# Designing a nanobody against a helix-turn-helix regulator

The surface to be covered is a patch of helices and loops on a helix-turn-helix transcriptional regulator from Eubacteriales, and the binder is a nanobody (VHH). Every structure and every change in binding described here is computed, not measured.

Target sequence: MFPHIRSLREDRDLTQQQLADYLHISQATYSRYENGEMNIPNLTLKRLALFYNVSIDYLLEEEEDKT

Starting nanobody: QVQLQESGGGLVAAGGSLRLSCAASGNIDRIIIMGWYRQAPGKERELVASIFIFGNTNYADSVKGRFTISRDNAKNTVYLAMASLKPEDTAVYYCAASYGALTRSSLYRASGYDYWGQGTQVTVSS

Modelled complex:
């Protein structure tokens, strides 16, 4: 689960369909990437990092573990 | 590095129309949002309109229904069609660009934009 990918989109009032269109993939595929149900290809991560102007490391930060 | 060049400003009578153009050059493949700001004497710069690379747009309430922003992706040029112009539209109009998609709050702040043009004067006579 990559919470930053979802929050980056929602904070900008963008839909999953808009991101899917930008990435030239289906909305279903984008949803699977955003929910962590599929591995995100390296090129897709690069495009997301450029789109949001953030690092790939930030995109790949996972939910905080509670210990 | 991005360069923004505005054109199309000038003097126009109230009720008239004008179209501004902003051509982007340089490292433009990372530009996600372009937009227009304006600044009247003694006032802060304010958003007029913005457009995402997807084509979705945002407008200031004061210009809704009168101004239309559009983008020609092949020319990397953004246009502002201004109709029904009023004397209160008199300002220097600035083109701005951002490398990243801006949050809803940052979209309305000049600090969210990375690059600026030199400005073009629009004067609307009564």
């Amino acid at each position: 689960m990559f919470p930053h990918i979802r929050s980056l989109r929602e904070d900008r009032d963008l839909t999953q369909q808009q991101l899917a269109d930008y990435l030239h993939i289906s909305q279903a595929t984008y949803s699977r990437y955003e929910n962590g149900e599929m591995n995100i290809p390296n090129l897709t991560l690069k495009r997301l990092a450029l789109f949001y102007n953030v690092s790939i490391d930030y995109l790949l930060e996972e939910e905080e573990d509670k210990t | 590095q991005v360069q923004l060049q505005e054109s199309g400003g000038g003097l126009v009578a109230a009720g008239g129309s004008l179209r501004l153009s902003c051509a982007a050059s340089g490292n433009i493949d990372r530009i996600i949002i372009m937009g227009w700001y304006r600044q009247a004497p003694g006032k802060e710069r304010e958003l007029v309109a913005s457009i995402f690379i997807f084509g979705n747009t945002n407008y200031a309430d004061s210009v809704k229904g009168r101004f239309t922003i559009s983008r020609d992706n092949a020319k990397n040029t953004v246009y502002l069609a201004m109709a029904s112009l009023k004397p209160e539209d008199t300002a220097v109009y600035y083109c701005a660009a951002s490398y990243g998609a801006l949050t809803r709050s940052s979209l309305y702040r000049a600090s969210g934009y990375d690059y600026w043009g030199q400005g073009t004067q629009v004067t609307v006579s009564s």

The target's helices contribute D11, R12, Q18, Y22, L50, F51 and Y52 to the patch, and its loops add D13, L14 and N53. Numbering runs sequentially along each chain, without an antibody scheme. Substitutions are always in the nanobody, and each design is built on and compared with the baseline, the best design so far.

## CDR3 and its CDR2 neighbors

The starting nanobody has no reliably modelled pose, so the contacts of A101 in CDR3 are unknown. Is A101Y an improvement for binding the target?

Prediction: No, it's a step backward. The variant cannot be placed reliably either, so no contacts explain the loss. A101 stays.

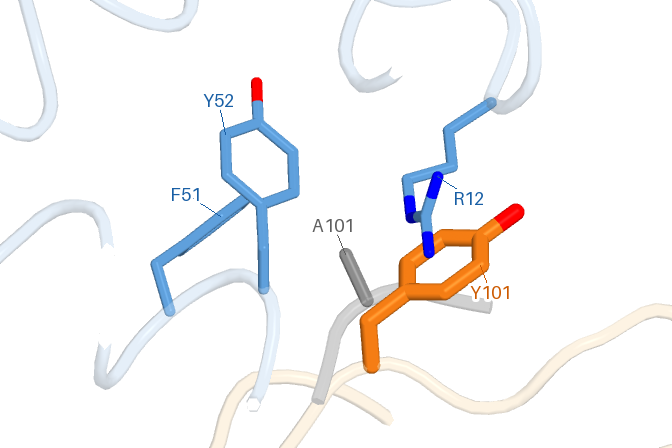
A101Y beside target R12, F51 and Y52, with the old side chain gray, the new one orange and target residues blue. Here and below, any dashes link polar atoms that lie close in one sampled model; a bond that most other predictions lack is treated as absent in the text.

G100 and A110 in CDR3 likewise have no known contacts. Should G100N and A110P go into the affinity-maturation round?

Prediction: Yes; they seem to boost binding, and this becomes the baseline. A pose emerges with N100 against target N53, while P110 makes no lasting contact. That suggests N100 matters more, though proline could help by stiffening the loop.

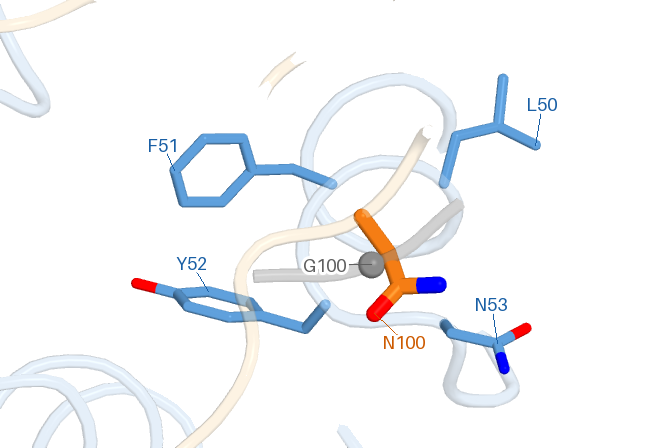
G100N beside target L50, F51, Y52 and N53.

N56 in CDR2 hydrogen-bonds to target Q18, and T103 in CDR3 rests against target R12. Is binding gained or reduced with N56L and T103L?

Prediction: Reduced, so both are dropped. The pose becomes uncertain. Leucine's side chain cannot hydrogen-bond to target Q18, but either substitution could be responsible.

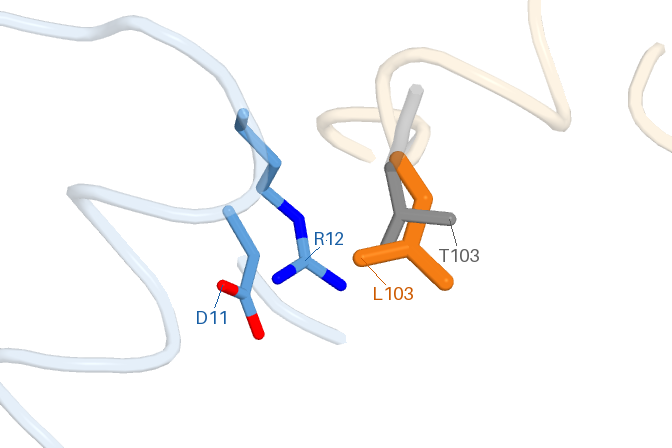
T103L beside target D11 and R12.

F54 in CDR2 nestles among target L14, Q18, Y22 and F51, while N100 meets target N53. Does F54P with N100P improve on the baseline?

Prediction: No, it's a large step backward, and the baseline stands. No dependable pose remains. The prolines remove an aromatic ring and an amide and may distort both loops.

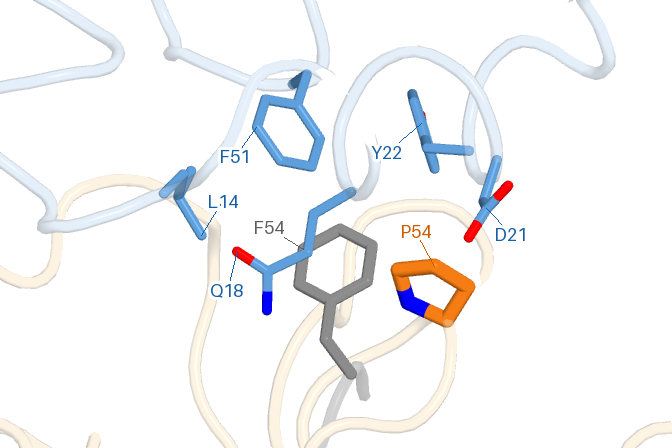
F54P beside target L14, Q18, D21, Y22 and F51.

S98 in CDR3 has no consistent contact with the target. Should S98A go into the maturation round?

Prediction: Optional; binding seems unaffected, and S98 is retained. Alanine also stays clear of the target, so the hydroxyl appears dispensable.

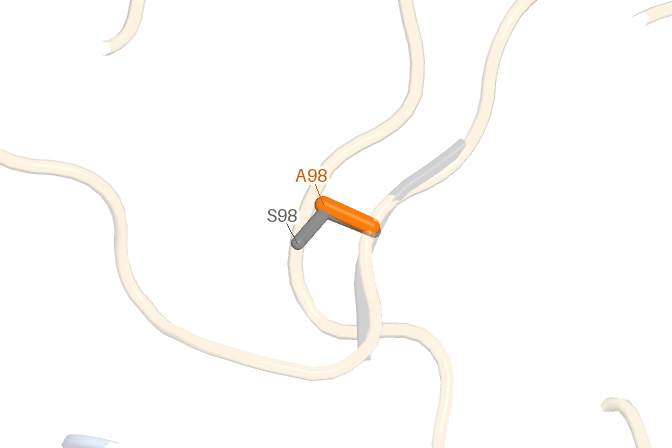
S98A, with no target residue near enough to draw.

## Around target R12, L14 and Y22

F52 in CDR2 lies against target L14. Is binding gained or reduced with F52D?

Prediction: Gained, by a wide margin, and D52 joins the baseline. Aspartate only grazes target L14, so direct contacts don't explain the gain. Its negative charge may suit nearby target R12, or removing the ring may relieve crowding.

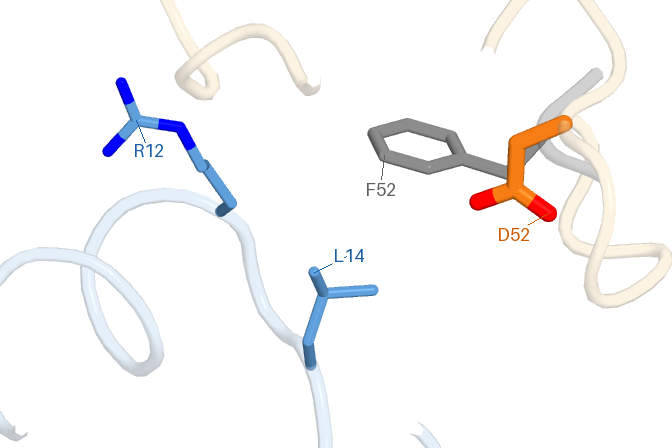
F52D beside target R12 and L14.

S106 in CDR3 has no regular partner on the target. Is the S106E design an improvement?

Prediction: No, it's on par, and the baseline is unchanged. Glutamate brushes target R12, apparently too lightly for the opposite charges to help.

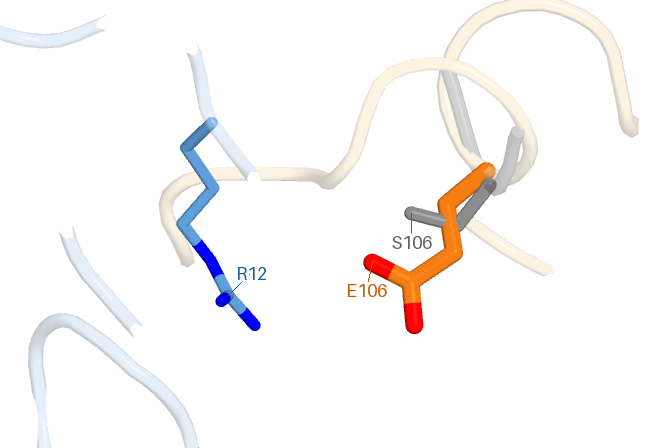
S106E beside target R12.

F54 still sits among target L14, Q18, Y22 and F51, and Y99 in CDR3 skims target L50. Should F54Y and Y99V go forward?

Prediction: No; they seem to undermine binding severely. The nanobody loses its defined pose. An added hydroxyl may fit poorly in the largely hydrophobic site around position 54, although Y99V could share the blame.

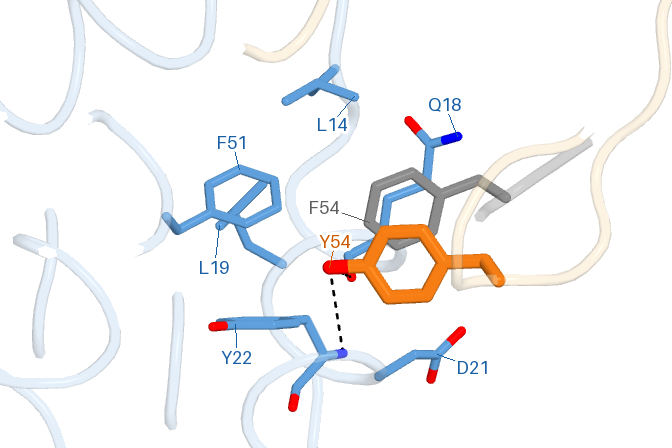
F54Y beside target L14, Q18, L19, D21, Y22 and F51.

I32 in CDR1 presses against target Y22 and F51. N100 contacts target N53 and now also hydrogen-bonds to the backbone of target L50. Is binding gained or reduced with I32M and N100I?

Prediction: Greatly reduced, so neither is kept. M32 retains both aromatic partners, and I100 still meets target N53 but loses the hydrogen bond. A branched hydrophobic residue may sit badly beside that backbone, or methionine may fit less snugly than isoleucine.

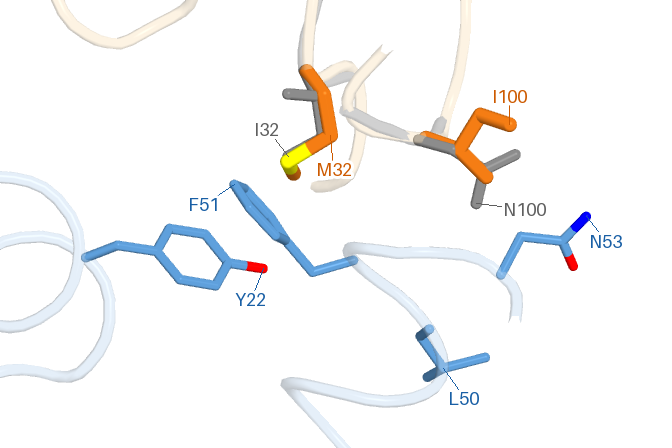
N100I and I32M beside target Y22, L50, F51 and N53.

## The rim and the core it surrounds

S106, Y108 and G112, all in CDR3, make no persistent target contacts. Do S106E, Y108R and G112R together improve on the baseline?

Prediction: Yes, an improvement, and all three are carried forward. E106 forms a salt bridge with target R12, R112 grazes target N53, and R108 finds no stable partner. Meanwhile, nanobody R104 loses its hydrogen bonds to the backbone of target E10 and D11, along with its packing against the latter. Since S106E alone is neutral, the arginines probably contribute, perhaps by repositioning the loop.

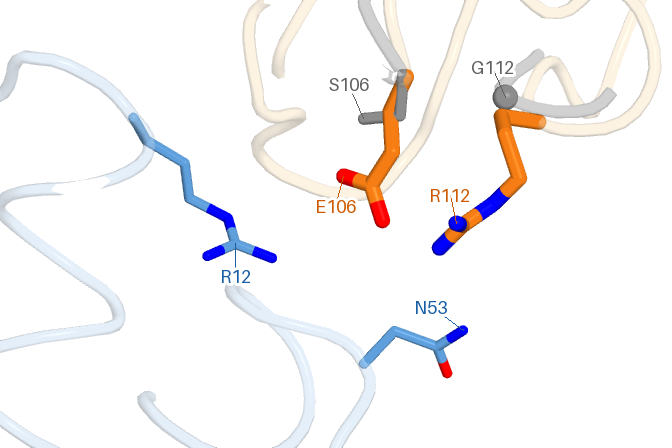
S106E and G112R beside target R12 and N53.

R30 in CDR1 and Y99 both lightly touch target L50, while D114 in CDR3 has no lasting contact. Should R30G, Y99L and D114N go into the maturation round?

Prediction: Yes; they seem to boost binding, giving a new baseline. L99 keeps the faint contact with target L50, and neither G30 nor N114 engages the target. The contacts leave this gain unexplained.

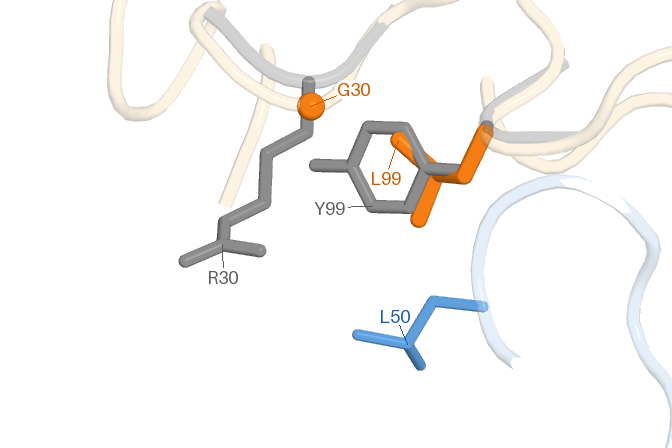
Y99L and R30G beside target L50.

I32 rests on target Y22 and F51, N56 hydrogen-bonds to target Q18, and R112 just reaches target N53. Is binding gained or reduced with I32W, N56H and R112N?

Prediction: Sharply reduced, and the baseline holds. The complex cannot be modelled with confidence. Tryptophan may be too bulky here and histidine may miss the hydrogen bond, but the effects cannot be separated.

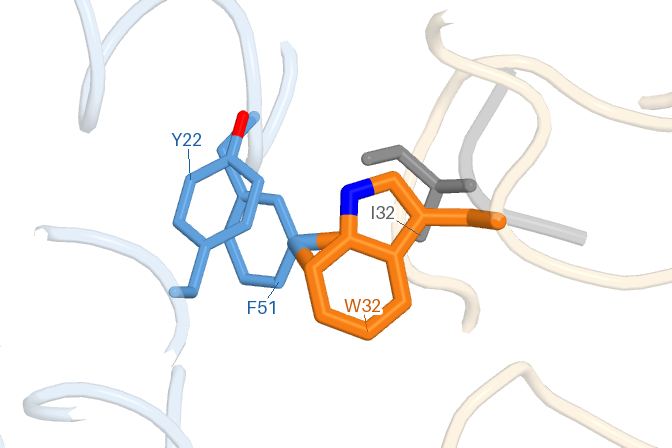
I32W beside target Y22 and F51.

D52 grazes target L14, N100 engages target L50 and N53, and E106 pairs with target R12. Is a design with D52G, N100L and E106W an improvement?

Prediction: No, it's a major step backward and is discarded. No clear pose survives. Removing two negative charges near target R12 and the amide at position 100 plausibly costs too much polar complementarity.

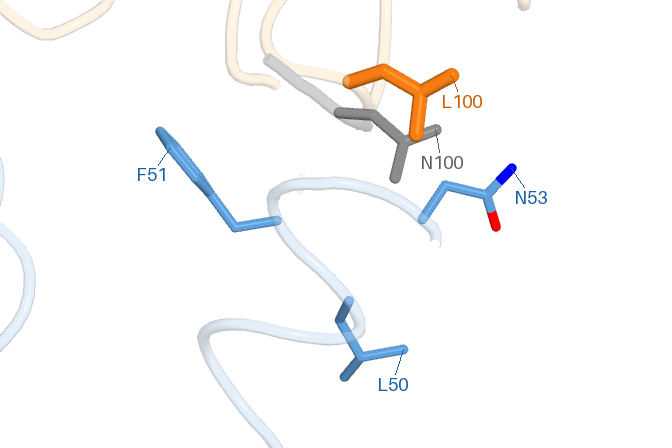
N100L beside target L50, F51 and N53.

Neither N58 in CDR2 nor R109 in CDR3 consistently touches the target. Should N58D and R109L go forward?

Prediction: Optional; binding seems unaffected, and they are left out. Both new residues remain off the interface. Nanobody A101 stops packing against target R12, at no evident net cost.

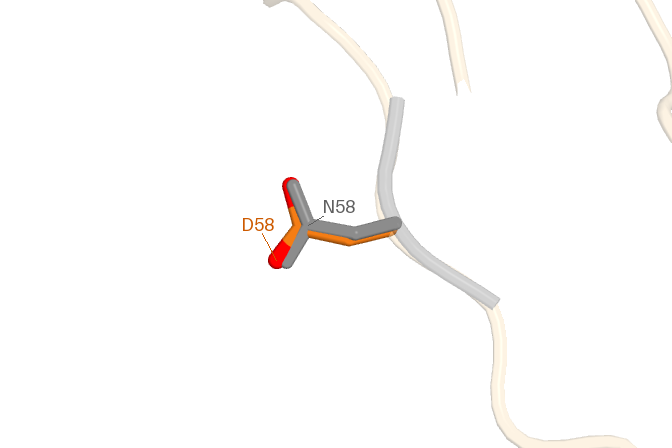
N58D, with no target residue close enough to show.

S98, like N58 and R109, still lacks a target partner. Is binding gained or reduced when N58D, S98A and R109L are combined?

Prediction: Neither; it's essentially unchanged, and the baseline stays. None of the three gains a contact. Nanobody R104 loses a salt bridge with target D13, suggesting that this pairing is not essential.

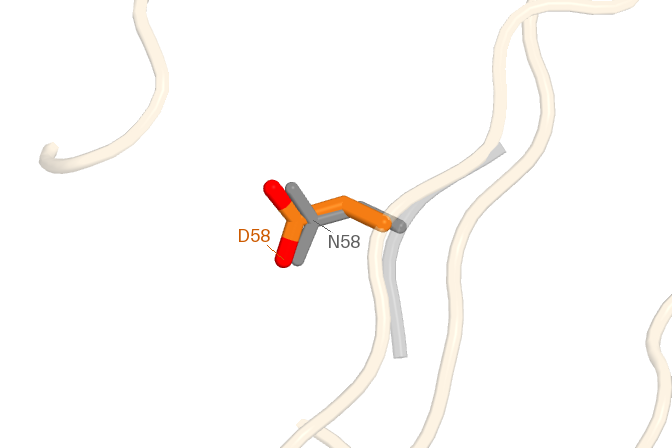
N58D in the triple substitution, with no target residue within drawing range.

F54 contacts target L14, Q18, Y22 and F51. In CDR3, L102 brushes target R12, and T103 lies against target D11 and R12. Do F54S, L102V and T103L improve on the baseline?

Prediction: No, they are a large step backward and are set aside. The pose is no longer reliable. Serine probably leaves the ring's space unfilled, although the CDR3 substitutions may also hurt.

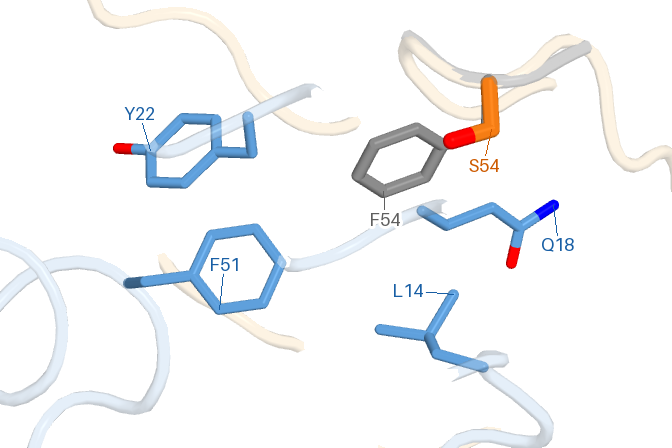
F54S, laid onto the earlier design's pose, beside target L14, Q18, Y22 and F51.

## Along target L50 to N53

N100 hydrogen-bonds to the backbone of target L50 and leans on target N53. Should N100S go into the maturation round?

Prediction: Optional; binding seems unaffected, and N100 stays. Serine makes only light contacts with target L50, F51, Y52 and N53. The hydrogen bond thus appears dispensable when the replacement is small and polar.

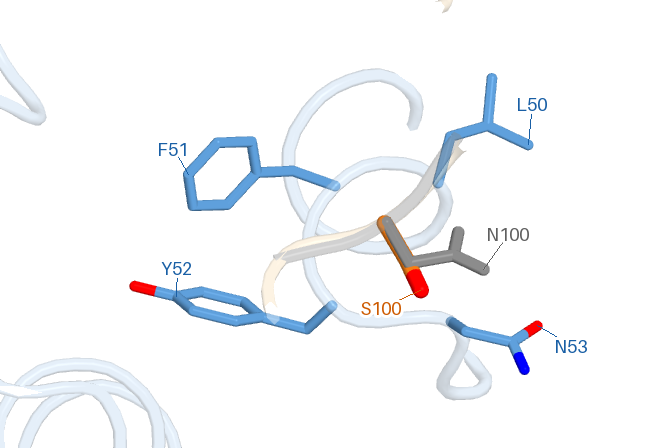
N100S beside target L50, F51, Y52 and N53.

N100 has those same partners, target L50 and N53, and L102 skims target R12. Is binding gained or reduced with N100T and L102E?

Prediction: Reduced, so neither is adopted. T100 settles against target F51, Y52 and N53 without the hydrogen bond. E102 only grazes target R12, forming no salt bridge, and nanobody A101 loses its packing there. Since serine is tolerated, threonine's branching may shift the loop, though L102E could equally be the cause.

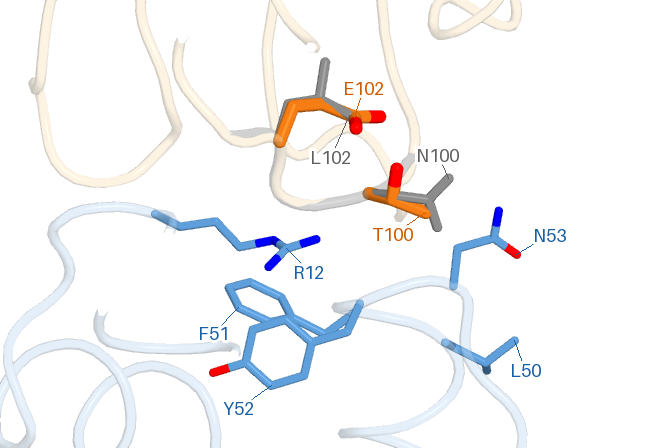
N100T and L102E beside target R12, L50, F51, Y52 and N53.

I28 and I33 in CDR1 make no sustained contact, and R112 lightly touches target N53. Is a design with I28T, I33V and R112E an improvement?

Prediction: No, it's on par, and the baseline is kept. None of the new residues holds a target contact. Tolerance of the charge reversal suggests that position 112 need not be positive.

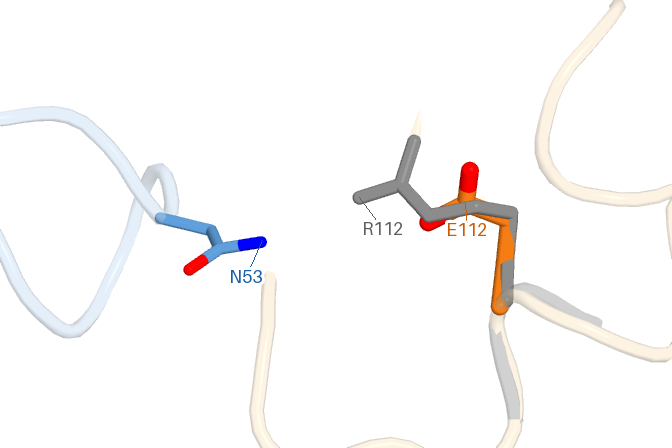
R112E beside target N53.

## The whole interface

The best design carries R30G, F52D, Y99L, G100N, S106E, Y108R, A110P, G112R and D114N. It is predicted to bind far better than the start, with a confidently modelled interface.

Final nanobody: QVQLQESGGGLVAAGGSLRLSCAASGNIDGIIIMGWYRQAPGKERELVASIDIFGNTNYADSVKGRFTISRDNAKNTVYLAMASLKPEDTAVYYCAASLNALTRSELRRPSRYNYWGQGTQVTVSS

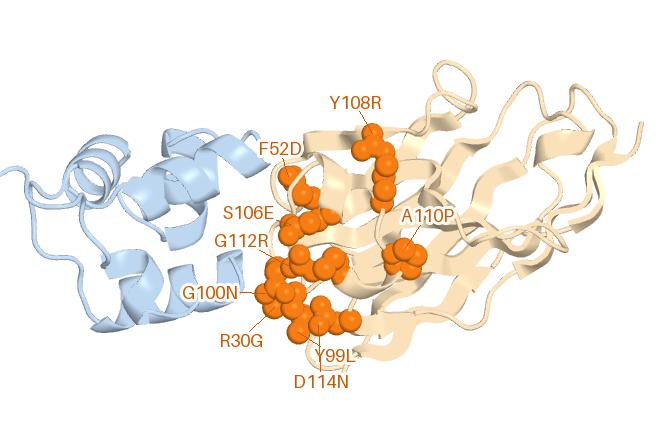
The final complex, with the target pale blue, the nanobody pale orange and side chains that differ from the start as orange spheres.

The predictions favor a closely fitted hydrophobic core. Nanobody F54 sits among target L14, Q18, Y22 and F51, with I32 against target Y22 and F51, I53 against target Y22, and N56 hydrogen-bonded to target Q18. Every design replacing F54, I32 or N56 fares worse, though each carries other substitutions too.

In CDR3, they favor asparagine or serine at position 100 and a small alanine at 101, which packs against target R12 and F51 and hydrogen-bonds to both through its backbone. Polar residues suit the target's charged edge: T103 rests on target D11 and R12, E106 pairs with target R12, and R104 makes a seemingly optional salt bridge with target D13. At position 52, aspartate in place of phenylalanine gives the only predicted gain traceable to a single substitution.

The predictions argue against aromatic bulk at 32 or 101, against proline, isoleucine, leucine or threonine at 100, against leucine at 103, and against even tyrosine at 54. Of these, only A101Y is tested alone. Positions 28, 33, 58, 98, 109 and 112 tolerate the alternatives tried in the neutral designs, with little predicted effect.